# Mutating a nanobody against orotate phosphoribosyltransferase

The nanobody covered a largely hydrophobic surface of a Bacteroidota orotate phosphoribosyltransferase, spanning a helical stretch, a strand and nearby loops.

Target sequence: MEFSSDKVQVSKSPEELFALFDNLENMKLFMPASVERFEADENTFVFGLKGMPDVRLLVDEKTVPSMMKFKAASSKLDFTLACMIEAKEGGSQVYYDFAGKFNPMIKMMVERPLKKFIEELAEATGKL

Starting nanobody: EVQLVESGGGLVQAGGSLRLSCVASGISDGLQAVAWYRQPPGNERDWVATITFLGATYADSVKGRFTVSRDNAKNTLYLQMNSLEPEDTATYYCWDILDKIWGQGTLVTVSS

The two are predicted to dock like this:
């Protein structure tokens, strides 16, 4: 299962955006309104929707200033989420790449909500 | 080793409510994808509900009456059952989808 969000224009430069993502506490600024809980430390962040299990993510890979990639902290959840940053006149374009392998039961439940979630995440990022 | 323990079953009158708990012991990733099943006496296990980090889904027979939720601080999954009917009588099991393990079950009996 692989998909990408729409690209959004942001007035910040790629370097400014990467610096925001590199401080994981700032991921709170990008969380959609549906997110009720958020915590971060040096290498991880955790978020949760009301009444749902929390999700913990780790930093997997960085390519300064163009990409910040996260992976699920759980060895049983096989997915990545990458924030992709491209330089554009007037700032940057940003989009999110999701890639994951889920068993069929989980895939059927999460595919549409995941697509919606990453579009919401991109939309929130575009308001920076 | 991860183990799941259901609790909260018992005898309840039709129209009543009951809340079941599923607690994971041992090291786990916090019950991130779990299903509830039920086994009526003399029958096979039927799917009831599934919860993931992005939402929950329910069997048509329980939709609107049952709600699944998660208390992340207590590593506990809940199944809130309202407007219970005698047909809801069953042993209820939680199933951790990621670790592929079953709980031991908790009996719910709904009397008329």
């Amino acid at each position: 299962m692989e998909f990408s969000s729409d690209k959004v224009q942001v007035s910040k430069s790629p370097e400014e955006l990467f610096a925001l993502f590199d401080n994981l506490e700032n991921m709170k600024l990008f969380m959609p309104a549906s997110v009720e809980r958020f915590e971060a430390d040096e290498n991880t962040f955790v978020f949760g929707l009301k009444g749902m299990p929390d999700v913990r993510l780790l930093v997997d890979e960085k390519t300064v200033p163009s990409m910040m990639k996260f992976k699920a902290a759980s060895s049983k959840l096989d997915f990545t989420l990458a924030c992709m940053i491209e330089a554009k006149e007037g700032g940057s374009q940003v989009y999110y790449d999701f890639a994951g392998k889920f068993n069929p039961m989980i895939k059927m439940m999460v595919e549409r909500p995941l697509k919606k979630f990453i579009e919401e995440l991109a939309e929130a990022t575009g308001k920076l | 080793e991860v183990q799941l323990v259901e609790s909260g079953g018992g005898l309840v009158q039709a129209g009543g409510s009951l809340r079941l708990s599923c607690v994971a012991s041992g090291i786990s990733d916090g019950l991130q994808a779990v299903a509830w099943y039920r086994q009526p006496p003399g029958n096979e296990r039927d799917w009831v509900a599934t919860i993931t980090f992005l939402g929950a889904t329910y069997a048509d027979s329980v939709k609107g009456r049952f709600t699944v939720s998660r208390d992340n601080a207590k590593n506990t999954l809940y199944l809130q059952m309202n407007s219970l009917e005698p047909e809801d009588t069953a042993t209820y099991y939680c199933w951790d989808i990621l670790d592929k393990i079953w709980g031991q079950g908790t009996l719910v009996t709904v009397s008329s």

All structures and binding changes here came from computational prediction, not measurement. Numbering is sequential along each chain, with no antibody scheme. Each mutant was built on and compared with the template, meaning the best design so far.

## 1. L31D/T52A/D99N

L31D/T52A/D99N on the binder sent predicted binding far below the starting template's. T52 had packed against target M109 and V110, D99 had formed a salt bridge with target K76, and L31 had only grazed target P53. The mutant had no reliable pose, leaving the cause unclear.

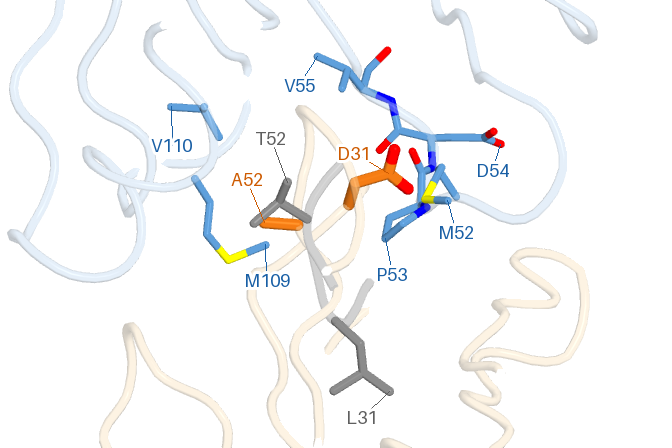
T52A and L31D overlaid on the template's pose, with old side chains gray, new ones orange, and target residues including P53, M109 and V110 blue. In every panel, a dashed line is a polar contact in that particular model; the description keeps to bonds found in a majority of the models.

## 2. I51V/F53L/A56V

The predicted effect of I51V/F53L/A56V on affinity was strongly detrimental. I51 had rested on target M52 and P53, and F53 on target V55, while A56 had made little contact. Shrinking two hydrophobic side chains may have loosened the fit, but the docking was too uncertain to tell.

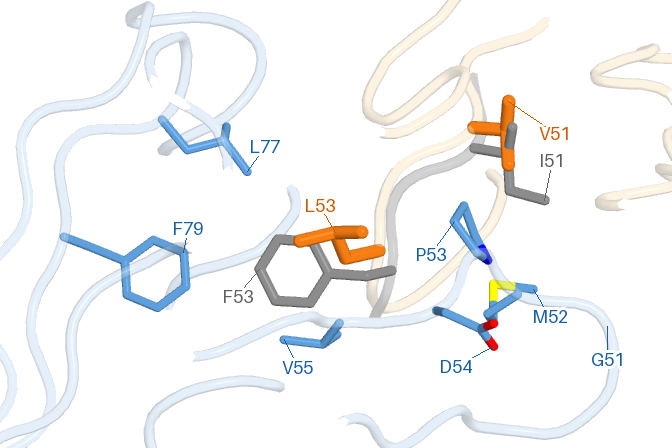
F53L and I51V near target M52, P53 and V55.

## 3. T52L/I97V/L98F

With T52L/I97V/L98F, the expected outcome for binding was essentially no change. L52 kept target V110 but lost M109, V97 pulled away from target M105 and I106, and F98 retained leucine's contacts. Binder F53 gained target L114, and binder L54 traded target V110 for L49 and F117, so gains and losses may have cancelled.

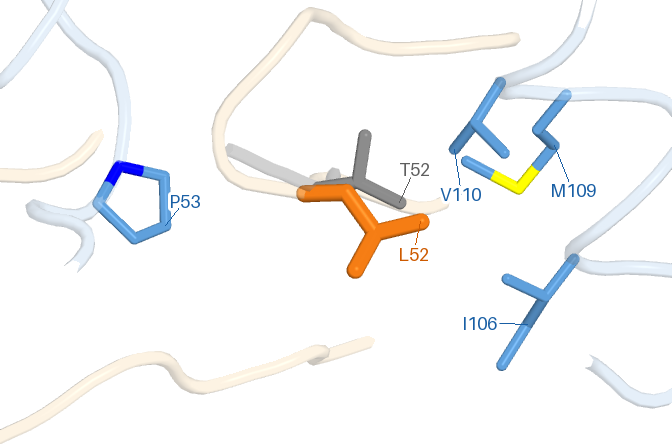
T52L beside target I106, M109 and V110.

## 4. T50R/I51V/L54K

Carrying T50R/I51V/L54K, the binder was predicted to be much weaker than the template, with no dependable pose. T50 had contacted target M105 and M109, and L54 had lain against target V110, P113 and L114. Burying charges there would plausibly be costly, though I51V could also have contributed.

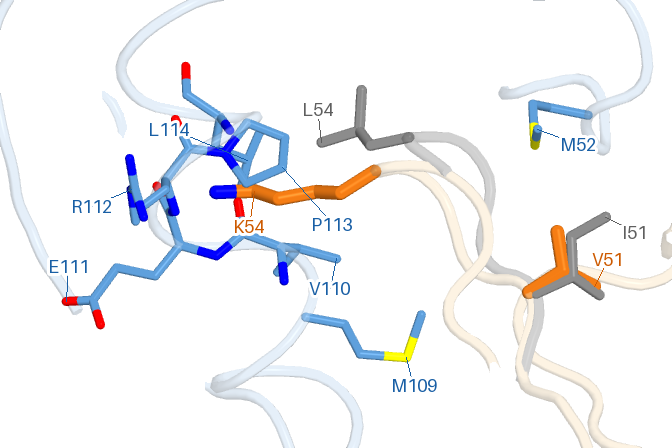
L54K and I51V overlaid on the template's pose near target M52, V110, P113 and L114.

## 5. F53I

The computed binding outcome for F53I was a large loss. Phenylalanine had packed against target V55, and with isoleucine the complex could not be placed reliably. Since both are hydrophobic, this single mutation suggested that the ring's size or shape mattered.

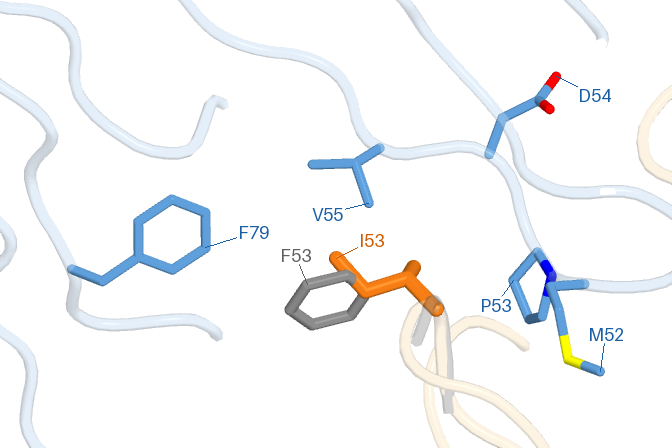
F53I overlaid on the template's pose near target V55 and F79.

## 6. D29F

D29F took predicted binding sharply down and left no trustworthy pose. The CDR1 aspartate had hydrogen-bonded to target S74. A phenyl ring cannot make that bond, and its bulk probably suited this polar loop poorly.

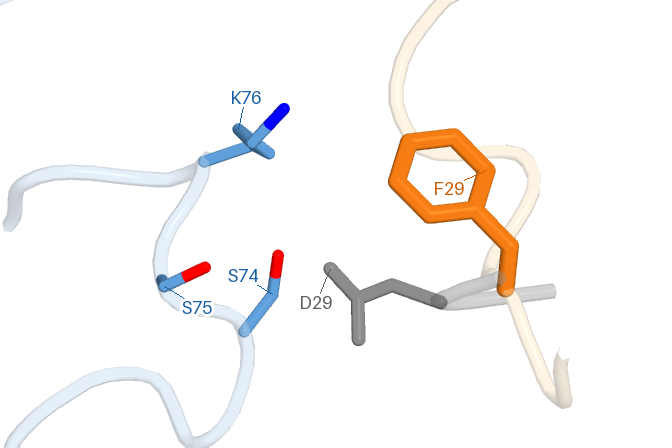
D29F overlaid on the template's pose beside target S74, S75 and K76.

## 7. T50N/I51L/F53E

The expected effect of T50N/I51L/F53E on affinity was severely detrimental, and the binding mode was unresolved. Glutamate put a charge where the ring had met target V55, a likely problem. However, the other mutations also altered residues that had contacted target M52, P53, M105 and M109.

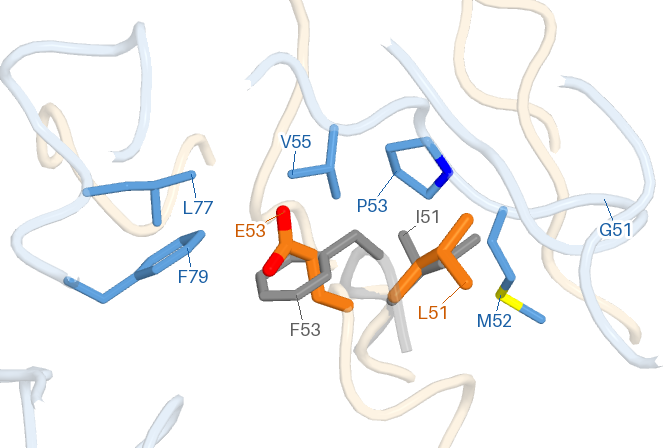
F53E and I51L overlaid on the template's pose near target M52, P53 and V55.

## 8. L98T

After L98T, modelled binding was about unchanged. Leucine had contacted target K76, L77 and I106, whereas the smaller threonine kept only K76. The two hydrophobic contacts from this CDR3 position were apparently dispensable in this template.

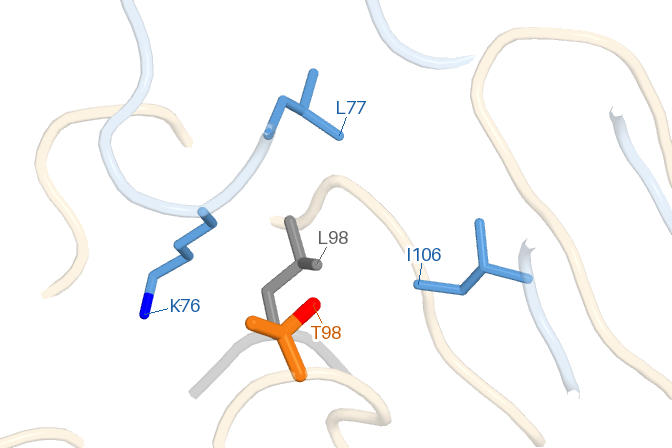
L98T with target K76, L77 and I106.

## 9. T50S/T52H/F53Y

With T50S/T52H/F53Y, the nanobody was expected to be a far weaker binder. The threonines had packed on the target's helical surface around M109, and F53 on target V55. Histidine's bulk or tyrosine's hydroxyl might have fitted badly, but no convincing pose emerged to test either idea.

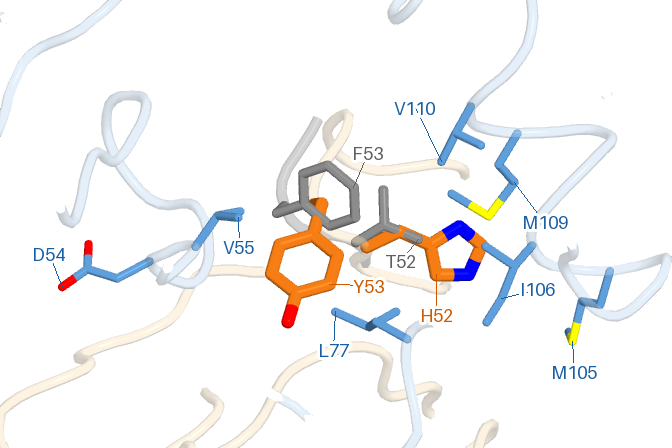
F53Y and T52H overlaid on the template's pose near target V55, M109 and V110.

## 10. F53Y/G55D/L98M

For F53Y/G55D/L98M, the predicted binding outcome was a heavy loss, without a settled pose. G55 had lain at the fringe of target M52 and M109, an awkward place for a charge. Since position 98 had tolerated threonine, F53Y and G55D were the likelier suspects.

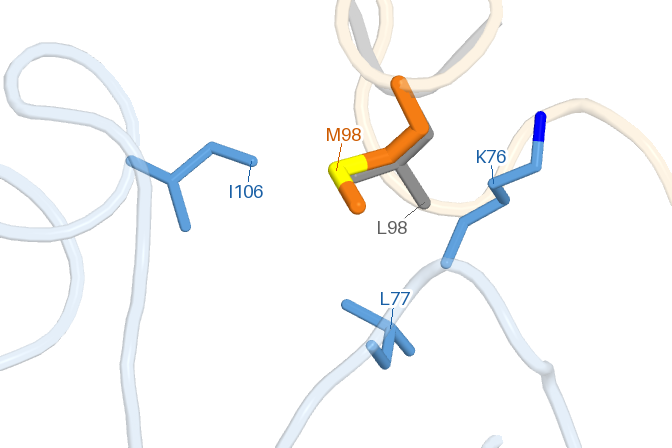
L98M overlaid on the template's pose beside target K76, L77 and I106.

## 11. Q32Y

Q32Y moved predicted binding up, and this mutant became the template. Glutamine had packed only against target L77, while tyrosine also reached V55 and S74, its broad ring probably filling the space better. Binder D29 gained hydrogen bonds to target S75 and contact with K76, although binder L98 lost target L77.

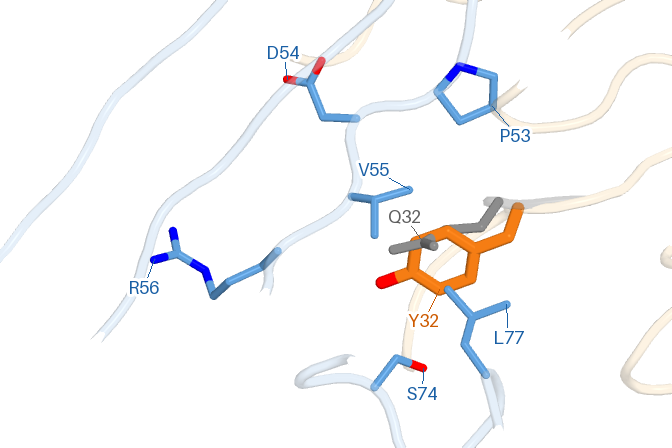
Q32Y among target V55, S74 and L77.

## 12. L54I/G55S/L98F

The modelled effect of L54I/G55S/L98F on affinity was beneficial, and all three mutations were carried forward. I54 kept target V110, P113 and L114 and added F117. Where glycine had made little contact, S55 hydrogen-bonded to the backbone of target M109 and packed against P113. F98 recovered target L77, and binder F53 gained target L77 and L114.

The extra packing and new bond seemingly outweighed the loss of hydrogen bonds from binder D29 and G30 to target S75 and K76. No single mutation could be credited.

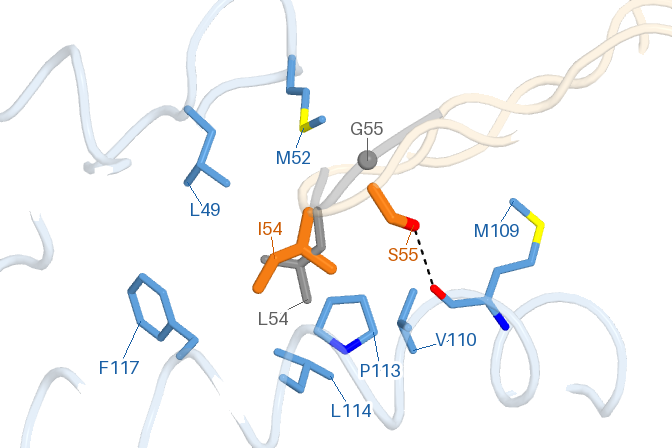
L54I and G55S against target M109, V110, P113, L114 and F117.

## 13. Y32N/S55G/K100N

Introducing Y32N/S55G/K100N brought a steep decline in predicted binding. N32 kept target L77 but lost S74, and G55 gave up both the bond to target M109 and the packing on P113. Position 100 had no stable contact before or after, which pointed toward the other two mutations.

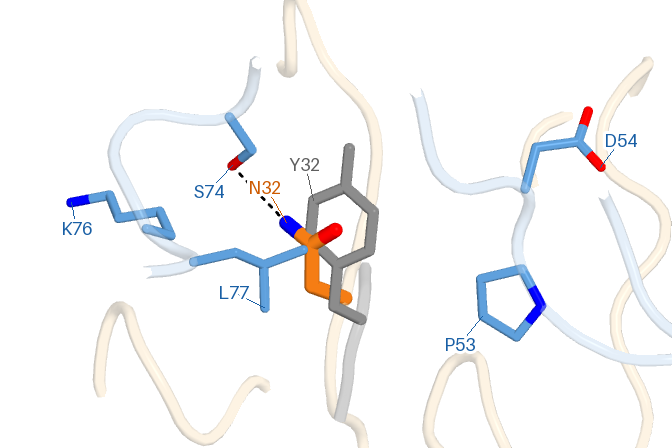
Y32N near target S74, K76 and L77.

## 14. I97V

Carrying I97V, the binder was expected to bind about as well as the template, which stayed in place. Valine still reached target M105 and I106, so the extra carbon appeared unnecessary. The hydrogen bonds from binder D29 and G30 to target S75 and K76 returned without evident benefit.

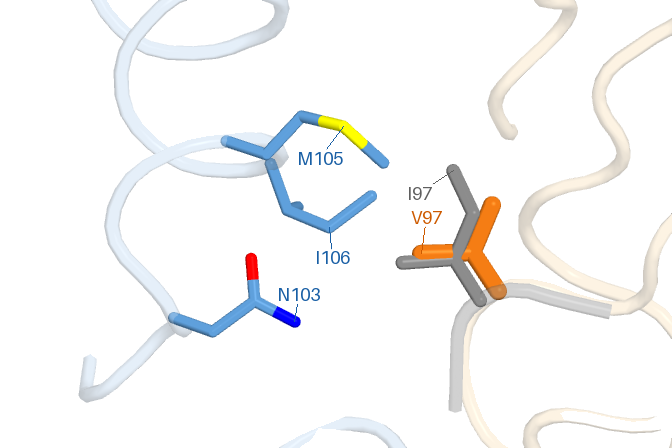
I97V beside target M105 and I106.

## 15. A56I/I97V/D99R

The predicted binding outcome for A56I/I97V/D99R was a gain, making this the new template. I56 packed against target M52, which alanine had only brushed, and V97 held target M105 and I106. R99 replaced the salt bridge to target K76 with packing, despite the like charges.

Binder Y32 gained target K76 and framework W47 gained target M109, while framework R70 and N72 lost backbone hydrogen bonds to target G51 and D54. I97V alone had been neutral, so the benefit probably involved A56I, D99R or both.

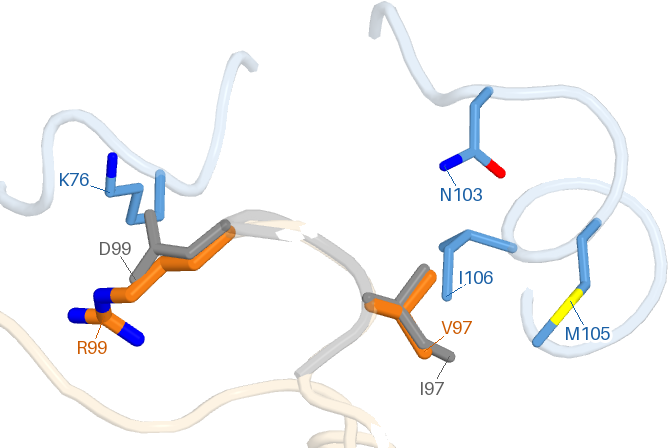
I97V and D99R near target K76, M105 and I106.

## 16. S28T

S28T left predicted binding flat, and it was not kept. Neither serine nor threonine made lasting contact with the target, so the added methyl group presumably had nothing to pack against.

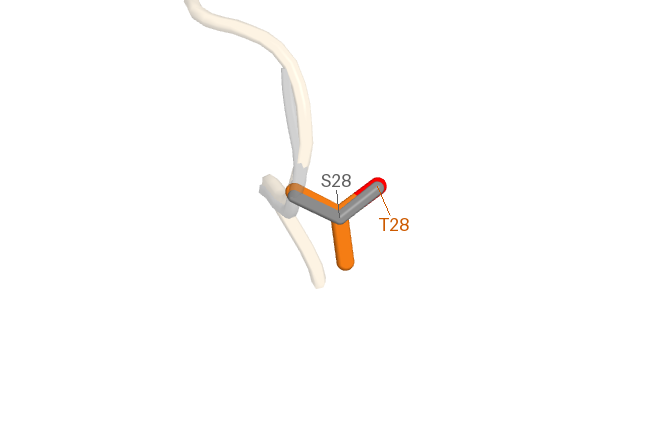
S28T, with no target residue close enough to be drawn.

## 17. A35P/T52L/V97A

The computed effect of A35P/T52L/V97A on affinity was highly detrimental, with no credible pose. A35 had only skimmed target M105, but proline could have distorted the binder's backbone. Alanine at 97 may also have been too short for target M105 and I106. T52L, at the contact with target V110, had been tolerated in mutant 3, albeit in another background.

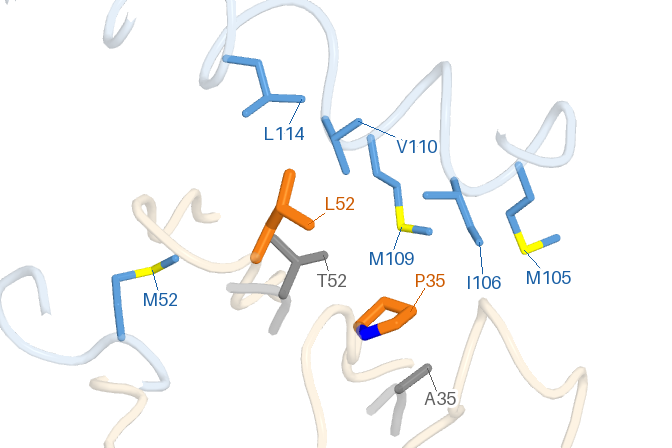
T52L and A35P near target M105, M109 and V110.

## 18. Y32G/I54F/S55G

With Y32G/I54F/S55G, the expected outcome for binding was a major decline. G32 lost target S74, K76 and L77 and hardly reached P53. F54 lost target V110, G55 lost the bond to target M109, and binder F53 lost target F102 and L114. As in mutant 13, Y32 and S55 went together, so their contributions could not be separated.

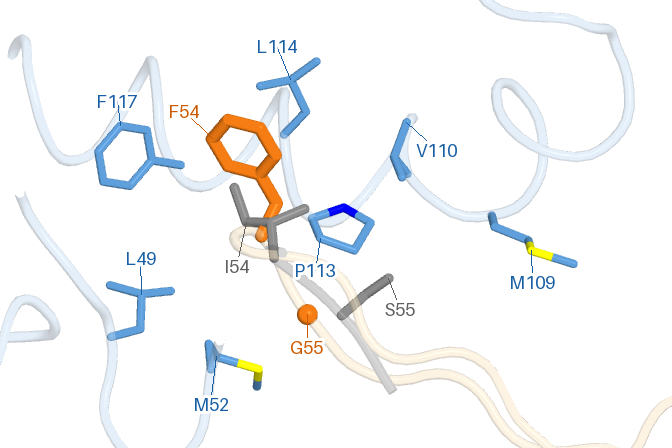
I54F and S55G near target M109, V110, P113, L114 and F117.

## 19. T50E/T52I/I56L

Carrying T50E/T52I/I56L, the binder was predicted to be far weaker than the template. The original side chains had packed against target M109, V110 and M52, respectively. A charge beside M109 was one plausible cause, but the pose was too uncertain to confirm it.

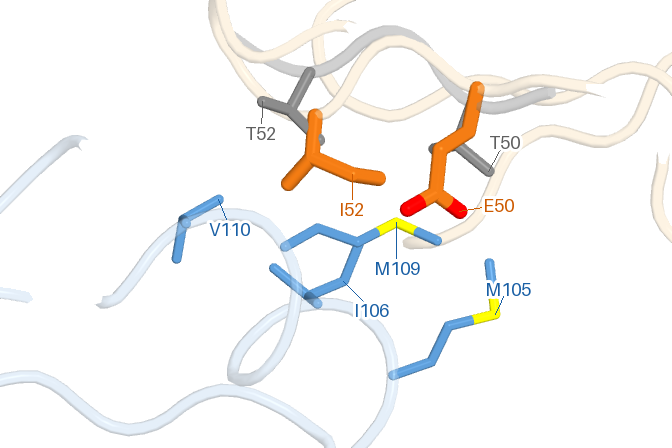
T52I and T50E overlaid on the template's pose near target M109 and V110.

## What the predictions favor for this target

Mutant 15 was the best design overall, carrying Q32Y/L54I/G55S/A56I/I97V/L98F/D99R. Its interface was modelled with confidence, and its predicted binding was far better than the starting nanobody's.

Final nanobody: EVQLVESGGGLVQAGGSLRLSCVASGISDGLYAVAWYRQPPGNERDWVATITFISITYADSVKGRFTVSRDNAKNTLYLQMNSLEPEDTATYYCWDVFRKIWGQGTLVTVSS

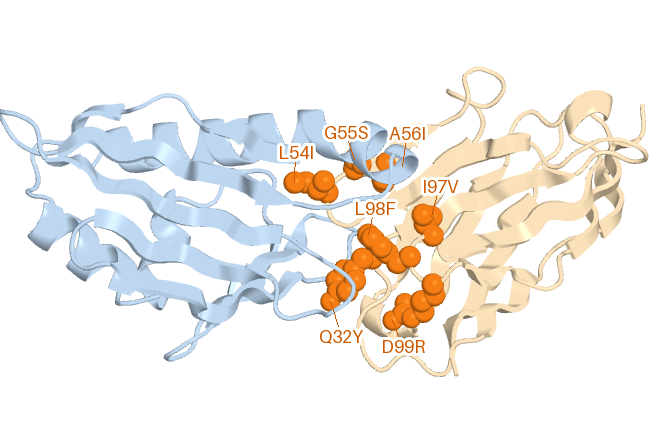
The final complex, with the target pale blue, the binder pale orange and side chains that differ from the start as orange spheres.

The predictions favored a hydrophobic CDR2 centered on F53, which ended up against target V55, L77, F79, F102 and L114. Around it, they favored aliphatic side chains at binder 51 and 56 for target M52, and at 54 for the helical patch from target V110 to F117. Small, uncharged residues suited binder 50, 52 and 55, with S55 bonding to the backbone of target M109.

In CDR1, the models preferred tyrosine at 32 and the hydrogen-bonding aspartate at 29, both facing the target's S74–L77 loop. CDR3 was more forgiving: isoleucine or valine served at 97, position 98 accepted varied side chains, and the salt bridge from 99 was not essential.

The mutations to avoid were replacing F53, putting a bulky hydrophobe at 29, and shrinking Y32 and S55 together. Charges in CDR2 also looked unfavorable, although they were only tried alongside other mutations.